# Antibody substitutions against the RNA binding protein YcfA

The target, YcfA of the HicA-like mRNA interferase family: MPNPFPSLKAKQMLAVLLSLGYEERARRGSHRKLVCEGRPPLTFAFHDGVSLAPGVVKDILVKQVGLDIEEALKVVRGDD

The starting antibody Fv: VH: QVQLVQSGAEVKKPGSSVKVSCKASGYTSNILIISWVRQAPGQGLEWIGGISSVLDKTNYNAKFQGRVTITVDKSTTTAYMELSSLRSEDTAVYFCARIPILGGDKPKGVWGQGTTVTVSS VL: DIQMTQSPSSLSASVGDRVTITCKASQSVSYGLAWYQQKPGKAPKFLIYAADMLLSGVPDRFSGSGSGTDFTLTISSLQPEDFATYFCQQFLRPPYTFGQGTKLEIK

Co-folded model of the target and the binder:
Amino acid sequence: MPNPFPSLKAKQMLAVLLSLGYEERARRGSHRKLVCEGRPPLTFAFHDGVSLAPGVVKDILVKQVGLDIEEALKVVRGDD
Amino acid sequence: QVQLVQSGAEVKKPGSSVKVSCKASGYTSNILIISWVRQAPGQGLEWIGGISSVLDKTNYNAKFQGRVTITVDKSTTTAYMELSSLRSEDTAVYFCARIPILGGDKPKGVWGQGTTVTVSS
Amino acid sequence: DIQMTQSPSSLSASVGDRVTITCKASQSVSYGLAWYQQKPGKAPKFLIYAADMLLSGVPDRFSGSGSGTDFTLTISSLQPEDFATYFCQQFLRPPYTFGQGTKLEIK
């Protein structure tokens, strides 16, 4: 089935996570580790100018952050 | 149009409290990531705190040390900031701002019109 | 707390000029930086998010660059409506501090 999530630049994904309340910890190679009090830490690969595939965006928001699919879509689409 | 409308100006005595409302309208989403910022006369911008309705998280500037409470009512899409134990130094314009949410072409961020709070004896 | 220092505090320029304003963080804020425009008596407006992403409705003469500790806002050709005070703000870690502002005036 087609994934309804958009592709995002890695920088856009970082900005989303920061706006949700995550804080960036130490960077290890191409991976960034982010933490939010009361939630498991998350990581994702970061390369300047590279976009994250829709499946990666979904995994970060749904699996790692723990949003349900509807919430995650609202976060990345900014539905107005 | 998407906008944030704040409650009206308030004149308060020292030691009292003020509660400023910030109603979002024109949005189809119930997601509110709201920042509260103030500006004293002739001065710069100061972050007070913020709330994410997505993660149900509130953050405060420790400078206000328990005097501020920020809440959101998702059913009315309204955020509130209550500042207690008011001092003359709290005289400022208080702003709410909806933090841009990424997606689509260009992100949208909006500020409320500001609420003047004057604290005087 | 992360201190944000803007340069210059004020400057005078003419319509058509290219203007550059800088913002320095006391420690790395990665890409967690926003730029705002404020006119007297008005609320600020979002200009740039995540260091270099223009917000909706912002003219393309505005651009941002930088990461870590050093950031720049550039206006490529000033228009009459661009005379205002400009602020940066970091949003990596609370408290989300602002720079002191840069007042851009008509020469």
């Amino acid at each position: 089935m087609p994934n309804p999530f958009p592709s995002l630049k890695a920088k856009q994904m970082l900005a989303v996570l920061l706006s949700l309340g995550y804080e960036e910890r130490a960077r290890r190679g191409s991976h960034r580790k982010l933490v939010c009090e009361g939630r498991p830490p998350l990581t994702f690969a970061f390369h300047d100018g590279v976009s994250l595939a829709p499946g990666v965006v979904k995994d970060i928001l749904v699996k790692q952050v723990g949003l349900d699919i509807e919430e995650a879509l609202k976060v990345v689409r900014g539905d107005d | 149009q998407v906008q944030l409308v704040q409650s009206g100006a308030e004149v308060k005595k020292p030691g009292s409290s003020v509660k400023v409302s910030c109603k979002a309208s024109g949005y189809t989403s119930n997601i509110l990531i709201i920042s509260w910022v103030r500006q004293a006369p002739g001065q710069g911008l100061e972050w007070i705190g913020g709330i994410s309705s997505v993660l149900d998280k509130t953050n405060y500037n420790a400078k206000f040390q328990g005097r501020v409470t920020i809440t959101v009512d998702k059913s009315t899409t309204t955020a509130y900031m209550e500042l207690s134990s008011l001092r003359s130094e709290d005289t400022a314009v208080y702003f709410c701002a909806r933090i841009p949410i990424l997606g689509g072409d260009k992100p949208k961020g909006v500020w409320g019109q500001g609420t003047t709070v004057t604290v005087s004896s | 707390d992360i201190q944000m220092t803007q340069s210059p505090s004020s400057l005078s320029a003419s319509v058509g000029d290219r203007v550059t304003i800088t913002c320095k963080a006391s420690q790395s804020v990665s890409y967690g930086l926003a730029w705002y425009q404020q006119k007297p008596g008005k609320a600020p407006k979002f200009l740039i998010y995540a260091a270099d992403m223009l917000l909706s409705g912002v003219p393309d003469r505005f651009s941002g660059s930088g990461s870590g500790t050093d950031f720049t806002l550039t206006i490529s050709s000033l228009q009459p409506e661009d005379f205002a005070t400009y602020f940066c703000q970091q949003f990596l870690r609370p408290p989300y501090t602002f720079g002191q502002g840069t007042k851009l005036e008509i020469k």

HC and LC mark the antibody's heavy and light chains, and residues without either label belong to the target. Numbering runs sequentially along each chain. Every structure here was computed, and every change in binding is a prediction rather than a measurement.

The site centered on a target helix bearing A15, L18, S19 and L20, followed by a loop containing the acidic E23 and E24. In the starting model, the LC lay against this helix and loop, while the HC covered L20 and reached the target's C-terminal stretch, from K74 to D80. Each variant was built on the best design so far, called the parent.

## HC Y27→W and HC L55→W

Predicted affinity fell with HC Y27→W in CDR-H1 and HC L55→W in CDR-H2. HC W27 reached D79, where the tyrosine had made no lasting contact. HC W55 kept the leucine's packing against L20, Y22 and R39 and added C36 and V65, but neighboring HC V54 lost L20 and L67. The larger ring may have displaced useful packing, though neither tryptophan was tested alone.

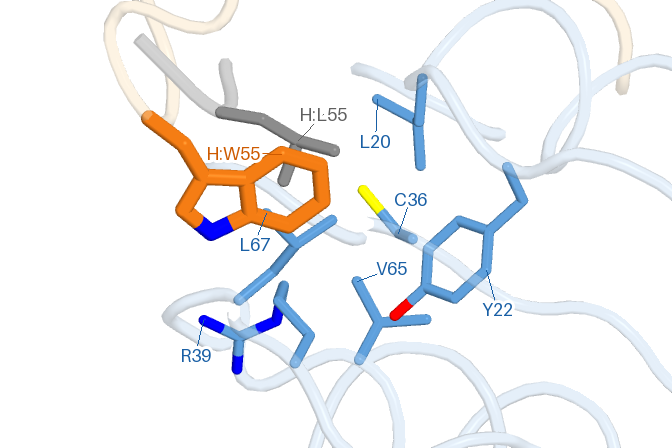
HC L55→W, with the old side chain in gray, the new one in orange, and target L20, Y22, C36, R39, V65 and L67 in blue. The close-ups each come from a single predicted structure, whose polar contacts are dashed; the description keeps to bonds found in a majority of the models.

## HC I33→S and LC P94→H

Combining HC I33→S in CDR-H1 with LC P94→H in CDR-L3 raised predicted affinity, and this variant became the parent. HC I33 had only grazed S19 and L20, whereas the serine hydrogen-bonded to the S19 backbone. LC P94 had no stable partner, but the histidine packed against E23 and hydrogen-bonded to it, including through the backbone. Unlike proline, histidine has hydrogen bond donors to offer an acidic loop. HC K57 also gained a salt bridge with E37. Either substitution could have contributed.

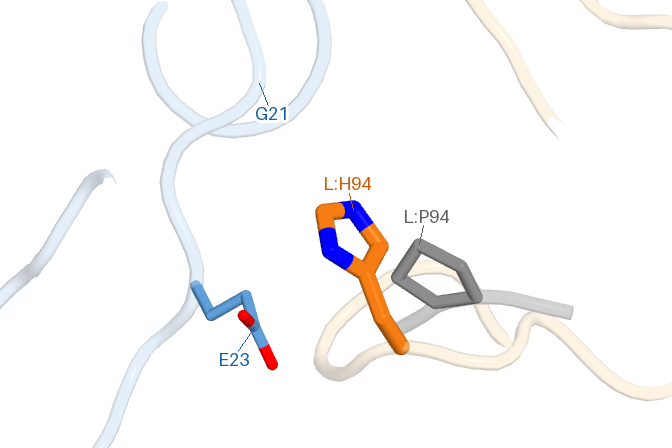
LC P94→H beside target G21 and E23.

## HC N59→D

The single CDR-H2 substitution HC N59→D lowered predicted affinity. Both side chains merely brushed G21, but the salt bridge from HC K57 to E37 disappeared, as did the packing of LC F91 on A15. Extra negative charge may be unwelcome on a surface already carrying E23 and E37.

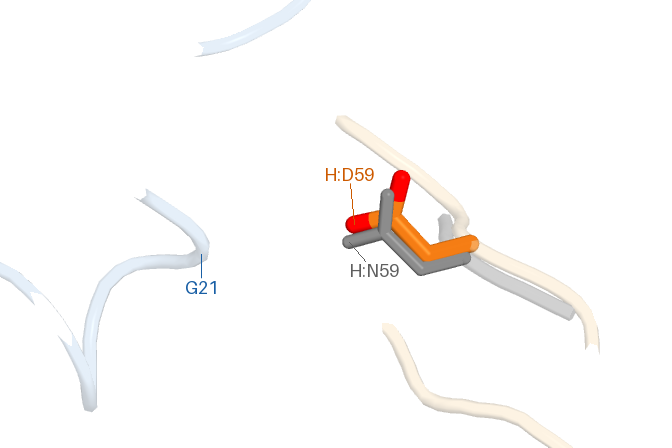
HC N59→D near target G21.

## LC L92→N

With LC L92→N in CDR-L3, predicted affinity rose, and the substitution was carried forward. Leucine had rested on L18 and E24, sharing a backbone hydrogen bond with the latter. Asparagine traded those contacts for a hydrogen bond to the E24 side chain, suggesting that an amide suited this acidic edge better than a hydrocarbon. Farther away, HC T28 and HC S29 gained hydrogen bonds to D79.

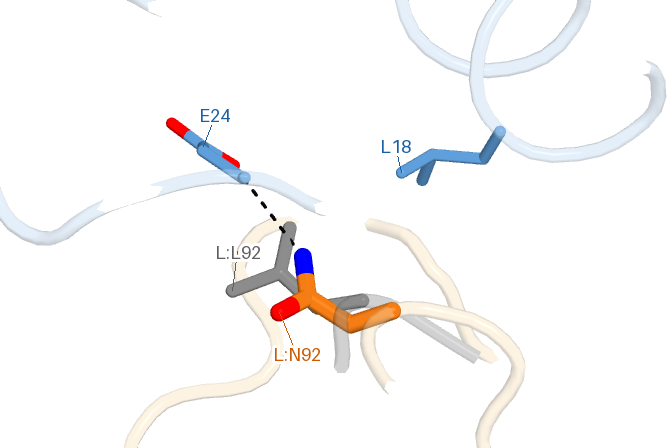
LC L92→N with target L18 and E24.

## HC I99→E and LC N92→L

Pairing HC I99→E in CDR-H3 with the reversal LC N92→L made predicted affinity fall. HC E99 lay against S19 just as isoleucine had, while LC L92 recovered its old contacts at the expense of the asparagine's hydrogen bond. The reversal could account for the decline, leaving the glutamate's effect uncertain.

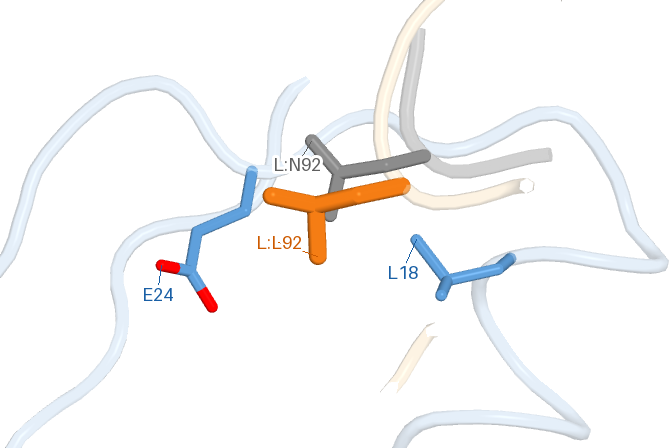
LC N92→L next to target L18 and E24.

## HC S52→H and LC S30→A

HC S52→H in CDR-H2 and LC S30→A in CDR-L1 together reduced predicted affinity. The histidine packed against L20 and G21 but lacked the serine's hydrogen bond to the L20 backbone. The alanine, having no hydroxyl, gave up hydrogen bonds to E24 and R32. Those lost LC bonds or the added HC bulk could explain the result.

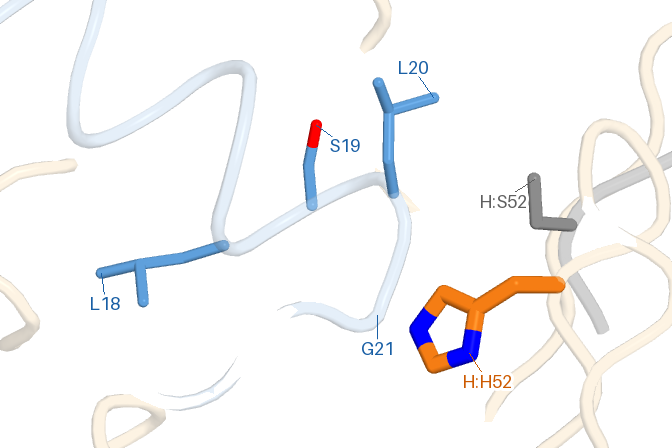
HC S52→H alongside target L18, S19, L20 and G21.

## HC T28→N and LC G32→I

Predicted affinity fell sharply when HC T28→N in CDR-H1 accompanied LC G32→I in CDR-L1. The asparagine lost the threonine's hydrogen bond to D79. The isoleucine pressed against L14 and L18, where glycine had hardly reached the target, while LC F91 lost A15 and LC H94 lost G21. A branched side chain here may have wedged CDR-L3 out of position.

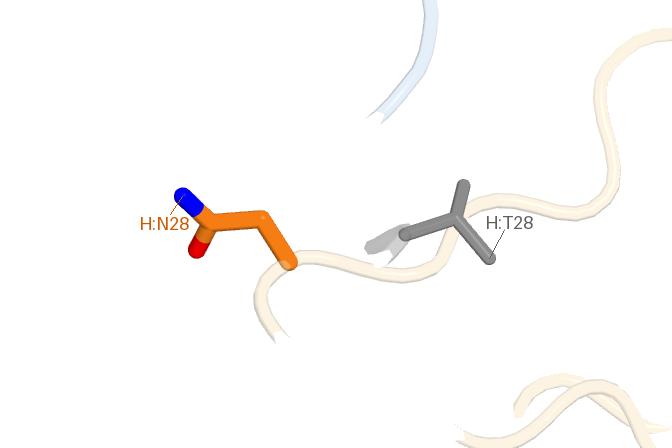
HC T28→N, with the old binder overlaid on the new pose and no target residue near enough to draw.

## HC S33→V

On its own, HC S33→V in CDR-H1 left predicted affinity about level, so the parent stayed. Valine dropped the hydrogen bond to the S19 backbone and only skimmed S19 and L20. Meanwhile, framework residue LC Y49 picked up a hydrogen bond to S19. The serine's bond appeared to be dispensable, or at least replaceable.

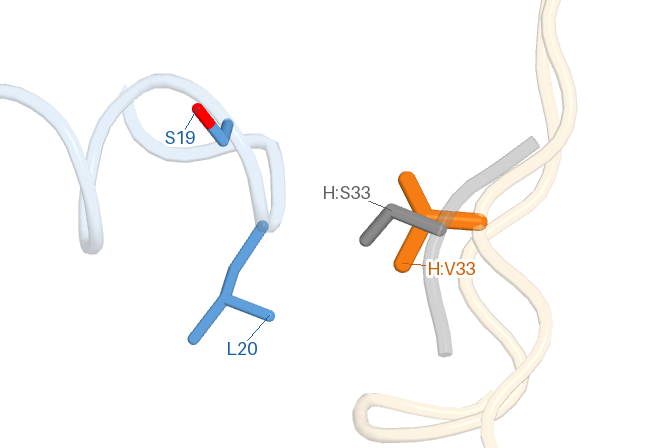
HC S33→V facing target S19 and L20.

## HC S29→H and LC F91→M

A large fall in predicted affinity followed HC S29→H in CDR-H1 and LC F91→M in CDR-L3. The histidine exchanged a backbone hydrogen bond to D79 for packing on K74. LC F91 had covered A15 and L18, but methionine made only glancing contact with L18. A flexible chain probably covered this hydrophobic helix face less well than an aromatic ring, although the histidine may share the blame.

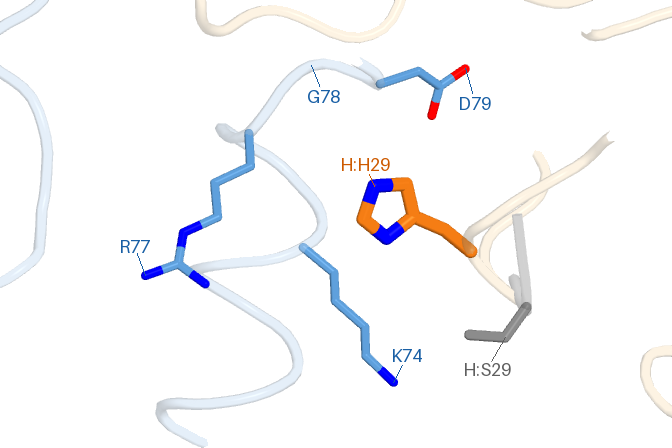
HC S29→H with target K74, R77, G78 and D79.

## HC I101→Y and LC S30→K

With HC I101→Y in CDR-H3 and LC S30→K in CDR-L1, predicted affinity dropped steeply. The tyrosine sat against V75 instead of the isoleucine's partners, R77 and G78. The lysine packed against L14 and R32, losing the serine's hydrogen bonds and bringing positive charge close to that arginine. Repulsion is a plausible contributor, alongside the altered CDR-H3 packing.

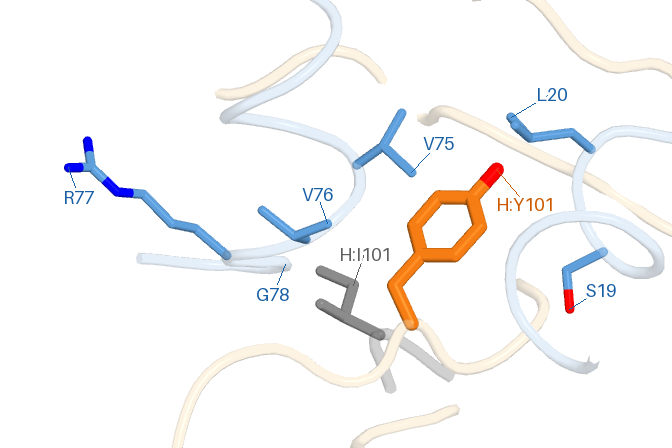
HC I101→Y among target S19, L20, V75, V76, R77 and G78.

## HC S52→A and LC N92→V

The variant carrying HC S52→A in CDR-H2 and LC N92→V in CDR-L3 fell far below the parent in predicted affinity. Alanine still touched L20 but no longer hydrogen-bonded to its backbone. Valine leaned on L18 and gave up the bond to E24. This fit the earlier preference for asparagine over a hydrophobic residue at LC 92, without isolating it.

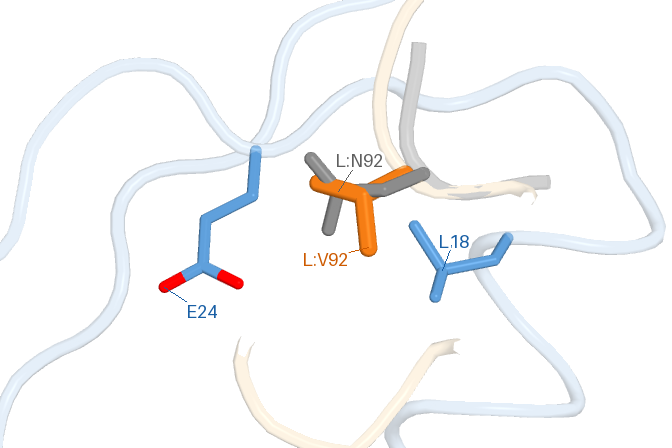
LC N92→V beside target L18 and E24.

## HC S29→Y and HC K108→G

Predicted affinity hardly moved with HC S29→Y in CDR-H1 and HC K108→G in CDR-H3, and neither was kept. The tyrosine packed against D79 in place of a backbone hydrogen bond, and HC T28 also lost its bond to D79. Removing the lysine cost only a faint contact with D80. Bonds to the target's tail seemed to count for little, perhaps because chain ends tend to be mobile.

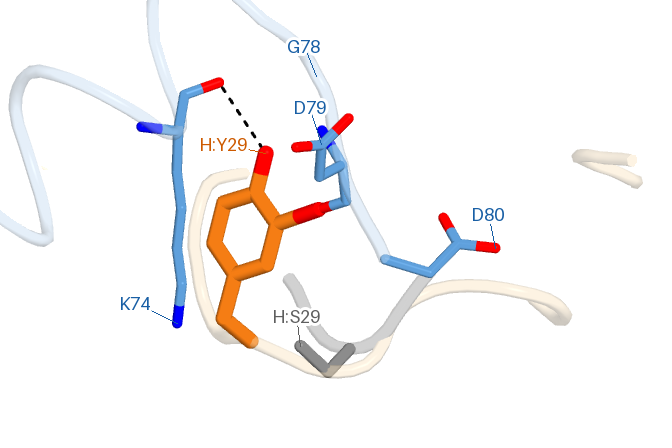
HC S29→Y near target K74, G78, D79 and D80.

## HC S29→G and HC G103→T

After HC S29→G in CDR-H1 and HC G103→T in CDR-H3, predicted affinity held steady, and the parent was retained. HC G29 let go of D79. HC T103 hydrogen-bonded to the V76 backbone, as glycine had, and added packing against L8 and V76. There was apparently room for a small side chain, but the pair brought no net benefit.

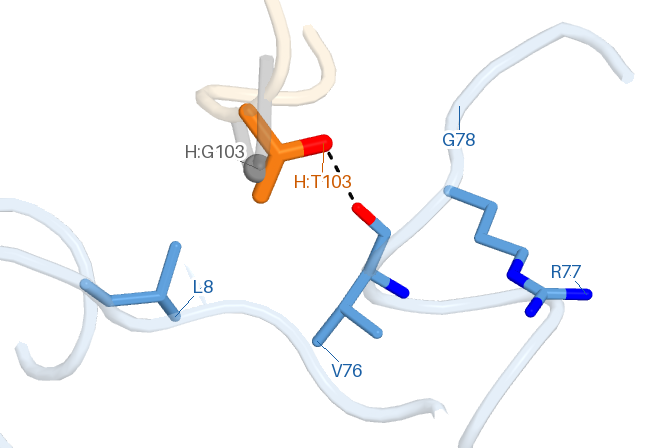
HC G103→T with target L8, V76, R77 and G78.

## HC S33→D and LC A50→L

Introducing HC S33→D in CDR-H1 with LC A50→L in CDR-L2 lowered predicted affinity. Aspartate lost the hydrogen bond to S19 and sat loosely by S19 and L20. Leucine turned the alanine's marginal contacts with K11 and A15 into closer packing. Since valine at HC 33 had lost the same bond harmlessly, a charge beside hydrophobic L20 or the extra bulk at LC 50 seemed a likelier cause.

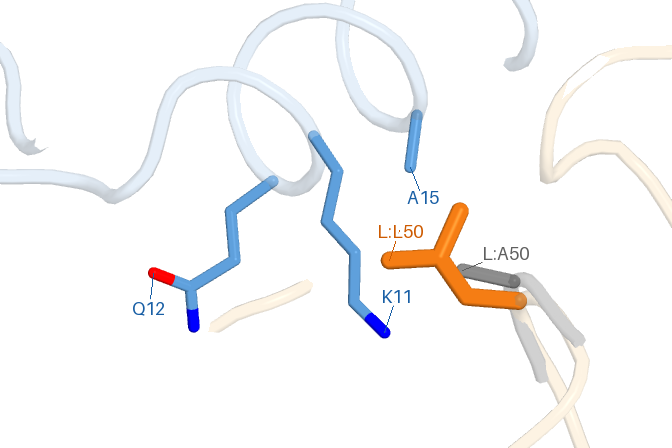
LC A50→L beside target K11, Q12 and A15.

## HC N30→D

HC N30→D in CDR-H1 made no appreciable difference to predicted affinity and was not adopted. A backbone hydrogen bond to D79 gave way to a salt bridge with K74. Surface salt bridges often yield little, because both charges already interact well with water.

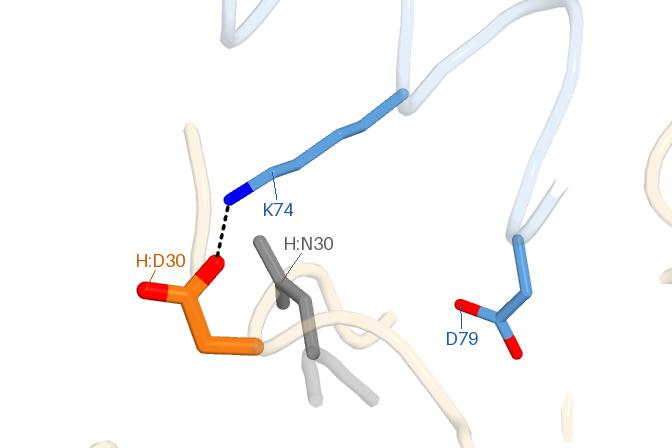
HC N30→D with target K74 and D79.

## LC Y31→V

Predicted affinity was essentially unchanged by LC Y31→V in CDR-L1, so the parent kept its tyrosine. That residue had packed against K11 and F46 and hydrogen-bonded to D48. Valine retained K11 and found L14, while LC R93 gained packing on E23. Either the new contacts compensated, or reaching F46 and D48 was worth little.

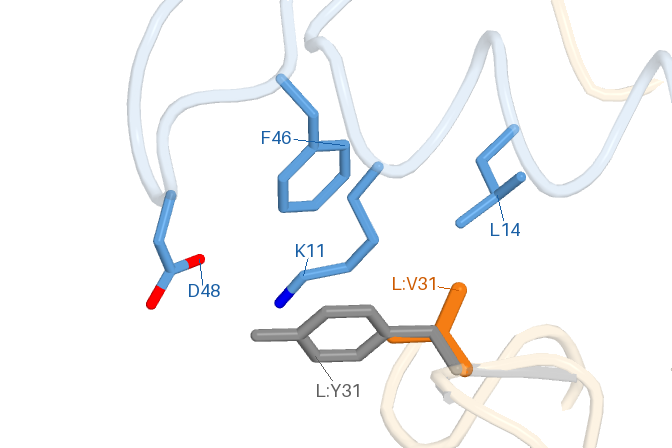
LC Y31→V among target K11, L14, F46 and D48.

## HC S33→I and HC S52→A

Together, HC S33→I in CDR-H1 and HC S52→A in CDR-H2 raised predicted affinity, giving a new parent. The serines' hydrogen bonds to the target backbone vanished. Isoleucine now packed against S19 and L20, alanine stayed on L20, and HC L55 gained V65 and L67.

A more continuous hydrophobic surface around L20 may have outweighed the lost bonds. HC I33 had made only slight contact in the starting design, so its fit seemed to depend on its surroundings. Its return also suggested that LC P94→H had driven the earlier paired gain.

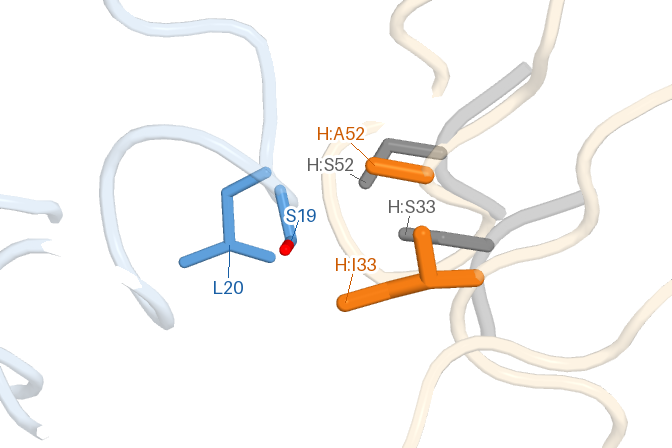
HC S33→I and HC S52→A around target S19 and L20.

## LC F91→V and LC N92→L

The adjacent CDR-L3 substitutions LC F91→V and LC N92→L sent predicted affinity sharply down. Valine lost A15 and scarcely reached L18. Leucine packed against L18 and E24, where this parent's asparagine had made only light contact, and LC R93 lost its packing on E23. As with methionine, losing the ring at LC 91 probably left the helix poorly covered, here compounded by a leucine already disfavored at LC 92.

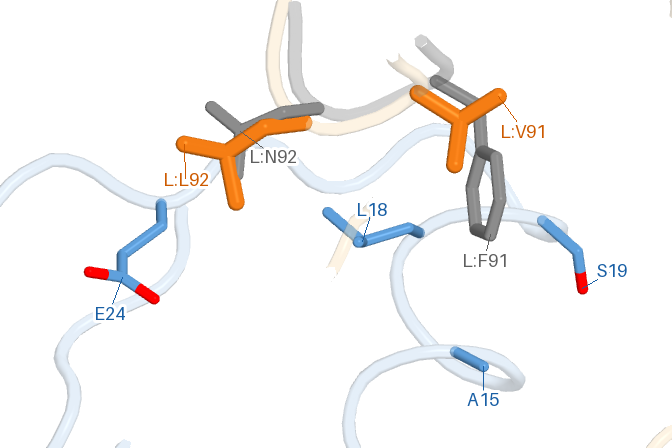
LC F91→V and LC N92→L with target A15, L18, S19 and E24.

## The final design

The best design overall was the variant made by HC S33→I and HC S52→A: VH: QVQLVQSGAEVKKPGSSVKVSCKASGYTSNILIISWVRQAPGQGLEWIGGIASVLDKTNYNAKFQGRVTITVDKSTTTAYMELSSLRSEDTAVYFCARIPILGGDKPKGVWGQGTTVTVSS VL: DIQMTQSPSSLSASVGDRVTITCKASQSVSYGLAWYQQKPGKAPKFLIYAADMLLSGVPDRFSGSGSGTDFTLTISSLQPEDFATYFCQQFNRHPYTFGQGTKLEIK

Its predicted affinity was far above that of the start, and its interface was modeled with confidence. Because HC 33 had returned to isoleucine, the net substitutions were HC S52→A, LC L92→N and LC P94→H.

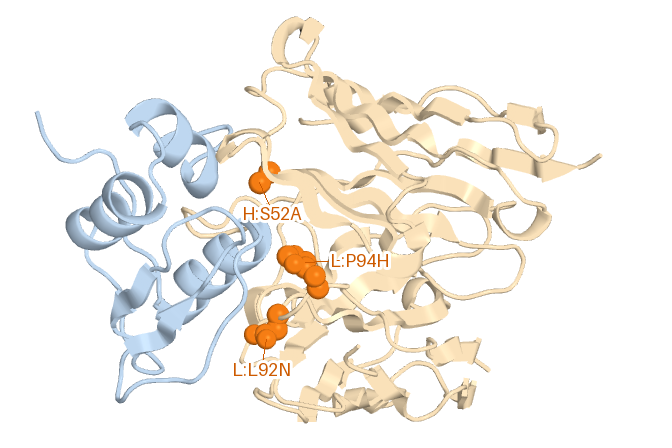
The final complex, with the target in pale blue, the antibody in pale orange, and side chains that differ from the start as orange spheres.

## What YcfA wants from a binder

The predictions favored close hydrophobic cover over the target helix: an aromatic ring at LC 91 against A15 and L18, and isoleucine at HC 33, a small alanine at HC 52 and leucine at HC 55 around L20. Most of this evidence came from paired substitutions, so the individual roles remain inferences.

Beside the acidic loop, they favored polar side chains. Histidine at LC 94 bonded to E23, and a small serine at LC 30 bonded to nearby R32. Asparagine beat leucine at LC 92 in a direct comparison, although its bond to E24 was absent from the final model and may not be the whole explanation.

The predictions argued against shrinking LC 91, adding bulk at LC 32, HC 52 or HC 55, placing positive charge beside R32, and putting aspartate at HC 59 or possibly HC 33. LC 31, HC 30, HC 103 and the contacts with the target's tail appeared more forgiving. Larger side chains often reached more of the target without raising predicted affinity, especially when their neighbors lost contact.